Researcher: The target is acyl-CoA-binding protein (ACBP): MGLKEDFEEHAEKVKSLTKKPSDADLLILYGLFKQATVGPVNTDRPGMFSMKERAKWDAWKAVEAKSKEEAMNDYITKAKQLLEADAAAA

The starting nanobody, numbered sequentially along its chain, is: QVQLVESGGGLVQPGGSLRLSCAASGFTLSGYFMIWVRQAPGKGPEWIAYIYGGDPLYRDDSTKGRFTISRDNAKNTLYLQMTSLKPEDTALYYCARLDFDSMDIEYRGPGTQVTVSS

In silico complex, binder last:
Amino acid sequence: MGLKEDFEEHAEKVKSLTKKPSDADLLILYGLFKQATVGPVNTDRPGMFSMKERAKWDAWKAVEAKSKEEAMNDYITKAKQLLEADAAAA
Amino acid sequence: QVQLVESGGGLVQPGGSLRLSCAASGFTLSGYFMIWVRQAPGKGPEWIAYIYGGDPLYRDDSTKGRFTISRDNAKNTLYLQMTSLKPEDTALYYCARLDFDSMDIEYRGPGTQVTVSS
């Protein structure tokens, strides 16, 4: 299985988590996903009226130096950690 | 179980200062969006400030420059530093954890009363 296919598989698997991850973990996944699929941030930081959108942008910005391949690998690693934790809690 | 407990309220004269504390248990405070809200008698709830990470957001002009939200991750505690207090700041102050998807309050504390009067 190639890296892109593995990444896409884990992105699908995290949709089935039974225990909701912390906000921090959700934002880590979001930033890595955007870096992996879009590349570095390509929009301005959202204004003060949307703390959620600012946090999402900041999570994406935080990983802008990673290649798409590094972001895919890091996403897979994080997703596996969450899936393992979810299975252990079940 | 998730629990939030506020303290530090009381009676204070106009121009005074107070630091409110919100002790969290059952979760790691730094992993969640946290908010301070106040509710004066006869009024609806009014959000004051949000914090996630090191980037707080303040509501508007009514508390501008007078209130500071912060947290101490080692103590798992959220703070609201209030200065230059005015009678219109009299309210029940409570902290809350937000649900990330809805940005609605998921858990809140019972609150601490702040009364600003001569």

Modeller: All structures and binding changes here are computed predictions, with no measurement to confirm them.

Researcher: Is F100L, in the binder's CDR3, likely to hurt the interaction?

Modeller: No, predicted binding stays about the same, so the starting design remains the current lead. Leucine keeps phenylalanine's contacts with target D23, L26, L27 and K52, though it loses the K56 contact and a backbone hydrogen bond to K52. A smaller hydrophobic side chain seems sufficient.

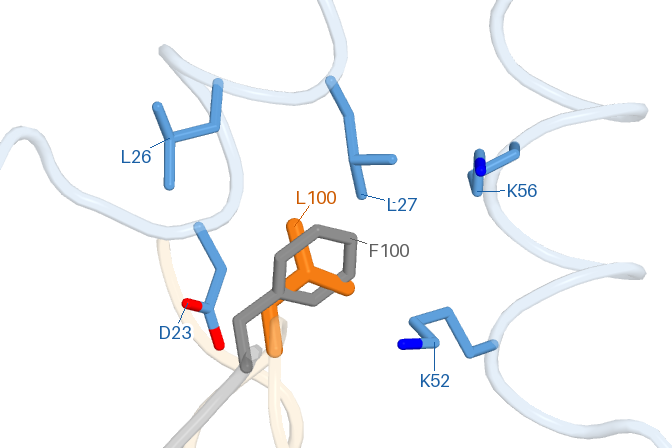
F100L beside target D23, L26, L27, K52 and K56, with the old side chain gray, the new one orange and target residues blue. In every panel, a dashed line is a polar contact in that particular model; the text goes by what most predictions agree on, which may be fewer bonds.

Researcher: Will G31D, in CDR1, let the binder engage more strongly?

Modeller: Yes, more strongly in the prediction, and it becomes the current lead. Aspartate preserves glycine's backbone-to-backbone hydrogen bonds with target D23 and A24 and also rests against A24. That added packing may explain the gain.

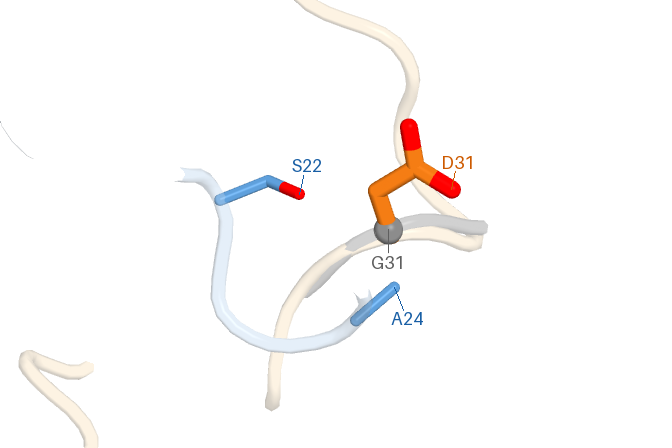
G31D beside target S22 and A24.

Researcher: Is D101P, in CDR3, expected to keep, gain or lose binding?

Modeller: It is expected to lose a great deal. Aspartate forms a salt bridge with target K20 and a backbone hydrogen bond to K52, whereas the proline variant cannot be placed reliably. Proline removes the charge and constrains the backbone, and either could matter.

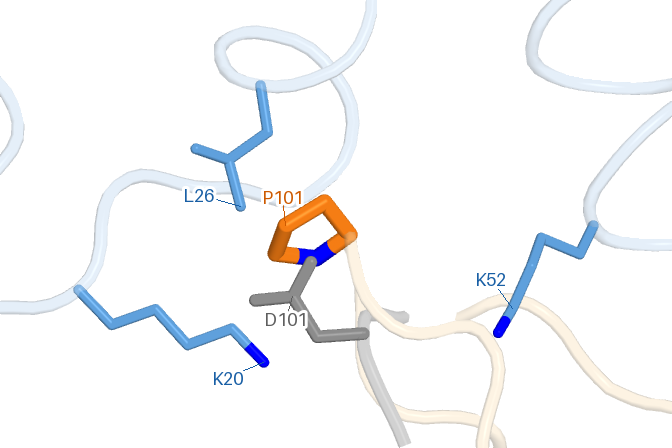
D101P beside target K20, L26 and K52.

Researcher: Is D55N, in CDR2, likely to hurt?

Modeller: Yes, predicted binding weakens. Aspartate pairs with target R45 and R54, despite the nearby negative D58, while asparagine holds no lasting contact. The two side chains are similar in size, which points to the charge as the useful feature.

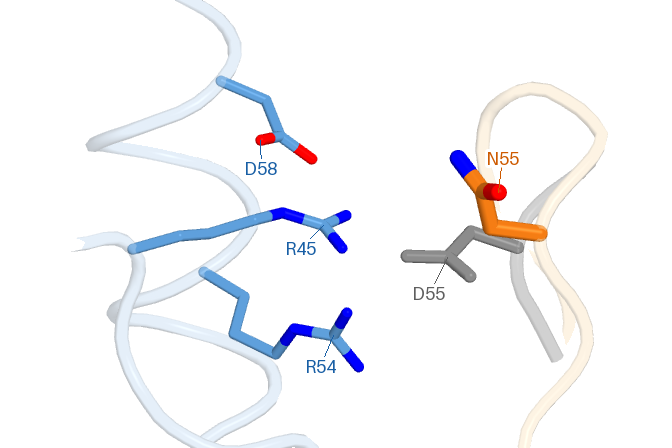
D55N beside target R45, R54 and D58.

Researcher: Will F100L strengthen engagement now that the binder carries D31?

Modeller: No, it should engage about as strongly, and F100 stays. Leucine keeps target D23, L27 and K52 and trades K56 for L26, while binder M103 picks up target M51. The packing appears to rearrange without a net benefit.

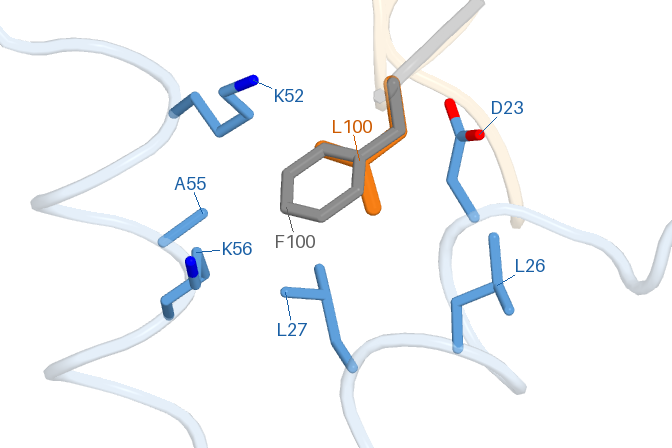
F100L beside target D23, L26, L27, K52, A55 and K56.

Researcher: Should Y32Q, in CDR1, keep, gain or lose binding?

Modeller: A large loss is predicted. Tyrosine lies against target S22 and D23, and with glutamine no dependable binding arrangement emerges. A flexible polar chain probably cannot replace the ring's broad surface.

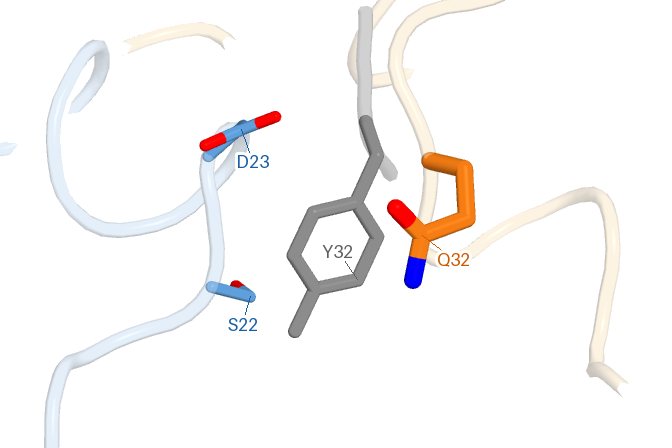
Y32Q beside target S22 and D23.

Researcher: Would D55L harm the interaction?

Modeller: Yes, severely, according to the prediction. Leucine cannot form aspartate's salt bridges with target R45 and R54, and the binder's placement becomes uncertain. It fares worse than asparagine, plausibly because a greasy group suits this charged patch even less than a neutral polar one.

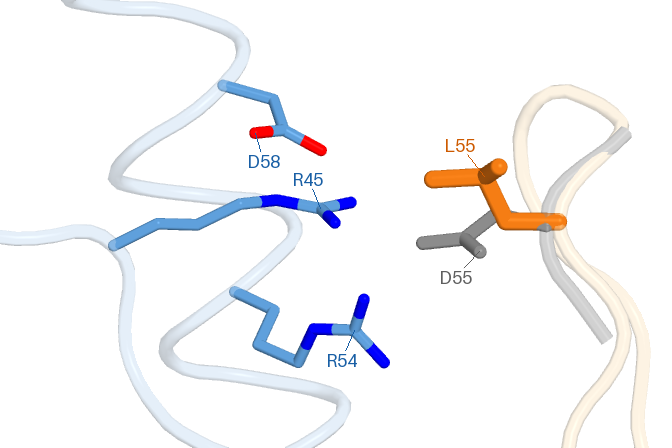
D55L laid onto the earlier design's pose, beside target R45, R54 and D58.

Researcher: Will G54D, in CDR2, give a stronger hold?

Modeller: No, the modelled hold is about the same, so glycine stays. Neither residue makes sustained contact with ACBP. Negative charge seems useful only where it reaches a partner, as at neighboring binder position 55.

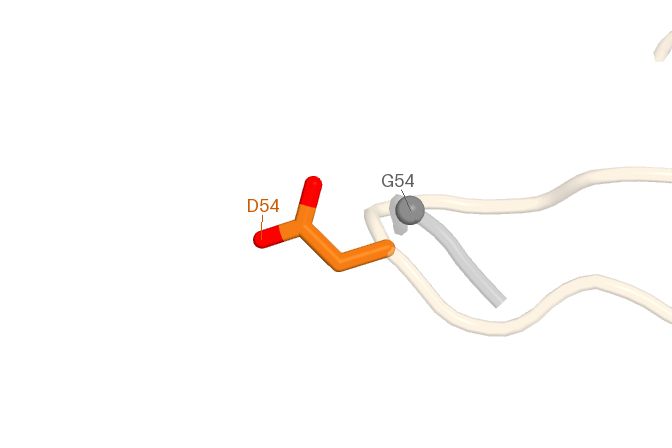
G54D, with no target residue close enough to be drawn.

Researcher: Is F100R expected to keep, gain or lose binding?

Modeller: It is expected to lose heavily. Phenylalanine sits against target D23, L27, K52 and K56, but the arginine variant finds no convincing fit. Since leucine is tolerated, the likely problem is placing a positive charge against a leucine-bearing surface flanked by lysines.

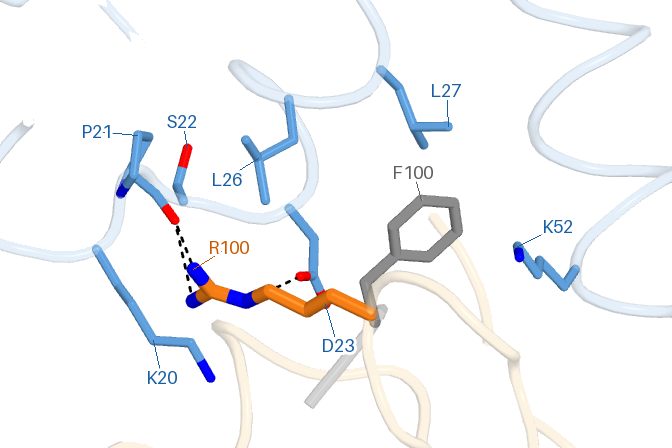
F100R beside target K20, P21, S22, D23, L26, L27 and K52.

Researcher: Is L57D, in CDR2, likely to hurt?

Modeller: No, the predicted interaction is about level, and the current lead keeps leucine. Aspartate only grazes target M48 and M51, which leucine leans on, but binder R59 gains a hydrogen bond to the backbone of target F49. That bond may offset the lost packing.

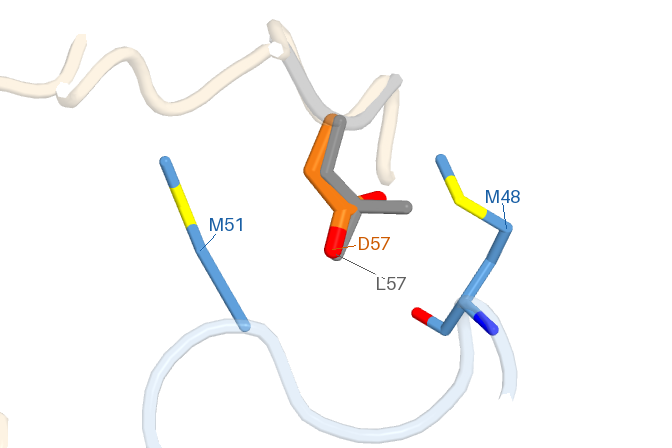
L57D beside target M48 and M51.

Researcher: Will D31P let the binder engage more strongly?

Modeller: No, far less strongly in the prediction. Aspartate touches target A24 and makes backbone hydrogen bonds with D23 and A24, while proline leaves the complex without a trustworthy arrangement. Its ring removes the backbone NH and restricts the loop, which could disrupt that pairing.

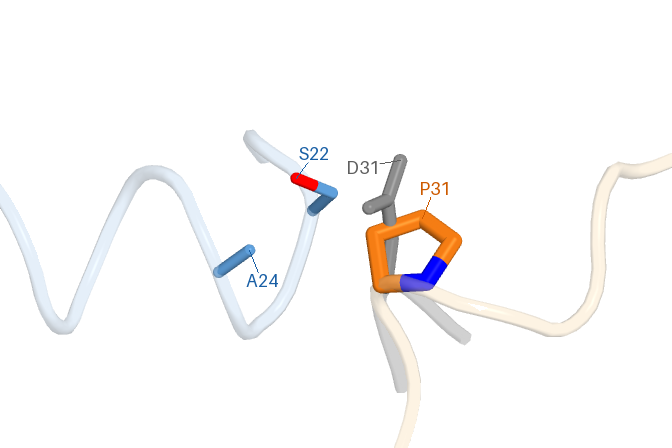
D31P beside target S22 and A24.

Researcher: Should P56V, in CDR2, keep, gain or lose binding?

Modeller: It is predicted to gain, and V56 joins D31 in the current lead. Proline only brushes target M51, and valine only brushes M48 and M51. Elsewhere, binder F33 gains target K52, and binder D55 gains target M51 as binder L57 loses it. The benefit may be indirect, through a loop that settles differently without proline.

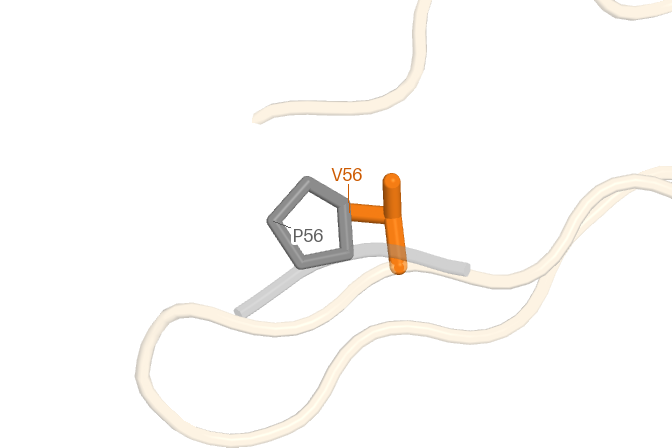
P56V, with no target residue close enough to be drawn.

Researcher: Would L57N hurt the interaction?

Modeller: Yes, weaker binding is predicted. Leucine now rests against target F49, whereas asparagine merely skims M48. Binder F33 gains target L27 and A55, and binder Y52 exchanges its contact with target A55 for a hydrogen bond to the A24 backbone, apparently without making up the loss. Aspartate is tolerated here in the P56 design, so polarity alone is not the explanation, and the surrounding loop may matter.

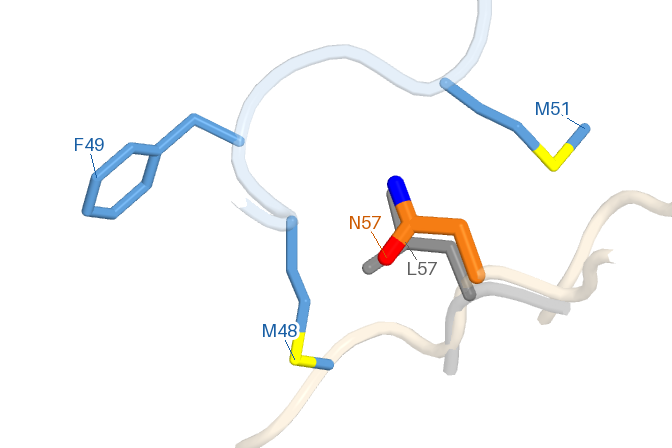
L57N beside target M48, F49 and M51.

Researcher: Will D31Y strengthen engagement?

Modeller: Yes, computed binding is stronger, and Y31 with V56 becomes the current lead. Tyrosine shows the same backbone bonds to target D23 and A24, and the same contact with A24, as aspartate. These contacts don't explain the gain, but the position evidently needs no negative charge.

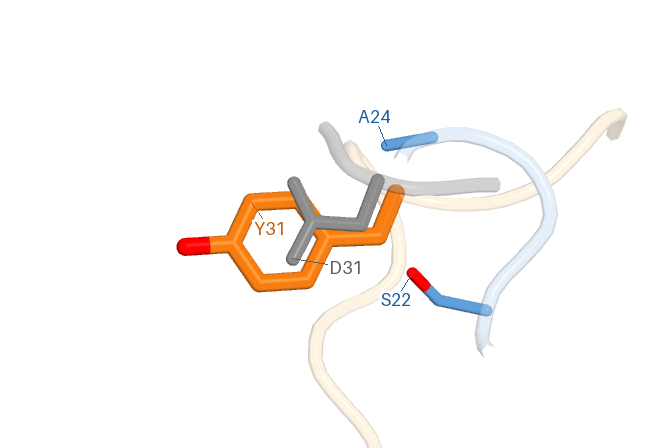
D31Y beside target S22 and A24.

Researcher: Is D55E expected to keep, gain or lose binding?

Modeller: It is expected to keep it, so the replacement is not carried forward. Glutamate preserves the salt bridges with target R45 and R54, the M51 contact and the proximity to D58. Taken with the asparagine and leucine rounds, this suggests that charge matters more than exact length.

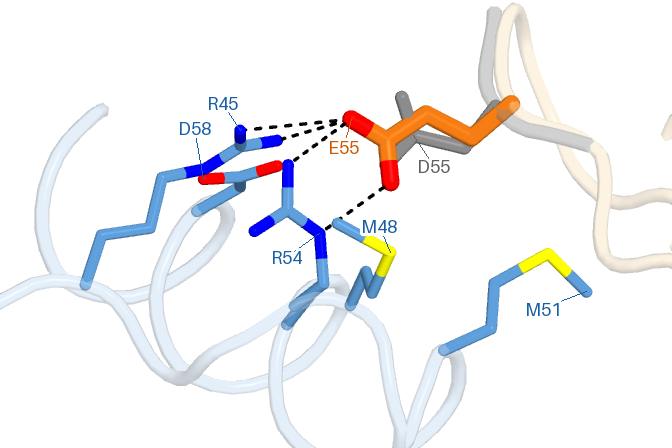
D55E beside target R45, M48, M51, R54 and D58.

Researcher: Is Y32F likely to hurt?

Modeller: Yes, predicted binding falls, though less than with glutamine. Phenylalanine still lies against target S22 and D23, but binder Y50 loses target M51. The ring seems to do part of the job, while the hydroxyl's role is not clear from these contacts.

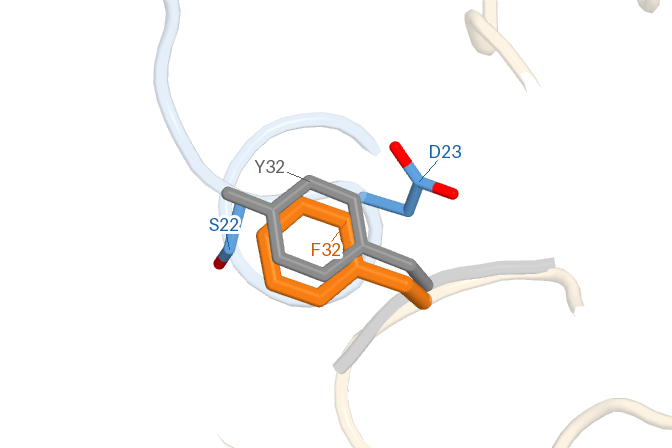
Y32F beside target S22 and D23.

Researcher: Which design ranks best overall?

Modeller: The one carrying G31Y+P56V. Its predicted binding is far better than the start's, with moderate confidence in the modelled interface. Its sequence is: QVQLVESGGGLVQPGGSLRLSCAASGFTLSYYFMIWVRQAPGKGPEWIAYIYGGDVLYRDDSTKGRFTISRDNAKNTLYLQMTSLKPEDTALYYCARLDFDSMDIEYRGPGTQVTVSS

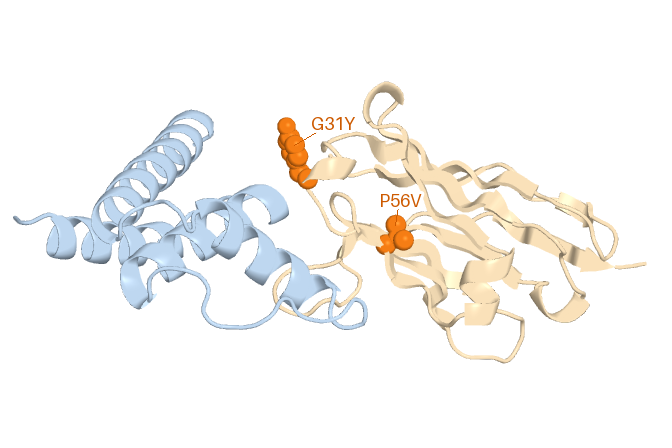
The whole final complex, with the target pale blue, the binder pale orange and the changed side chains, Y31 and V56, as orange spheres.

Researcher: What does this target want from a binder?

Modeller: The predictions favor acidic side chains facing its basic residues: aspartate or glutamate at binder 55 for target R45 and R54, and aspartate at binder 101 for target K20. Around target S22 to L27, they favor tyrosine at binder 32, phenylalanine or leucine at 100, and a residue at 31 that preserves backbone pairing, with tyrosine the best tried. Valine is preferred to proline at binder 56, and alongside it leucine is preferred to asparagine at 57.

Binder F33, Y50, Y52 and M103 supply further packing, and D99 also pairs with target K20, but no round tests them. The predictions argue against proline at binder 31 or 101, neutral residues at 55, arginine at 100, and glutamine or even phenylalanine at 32.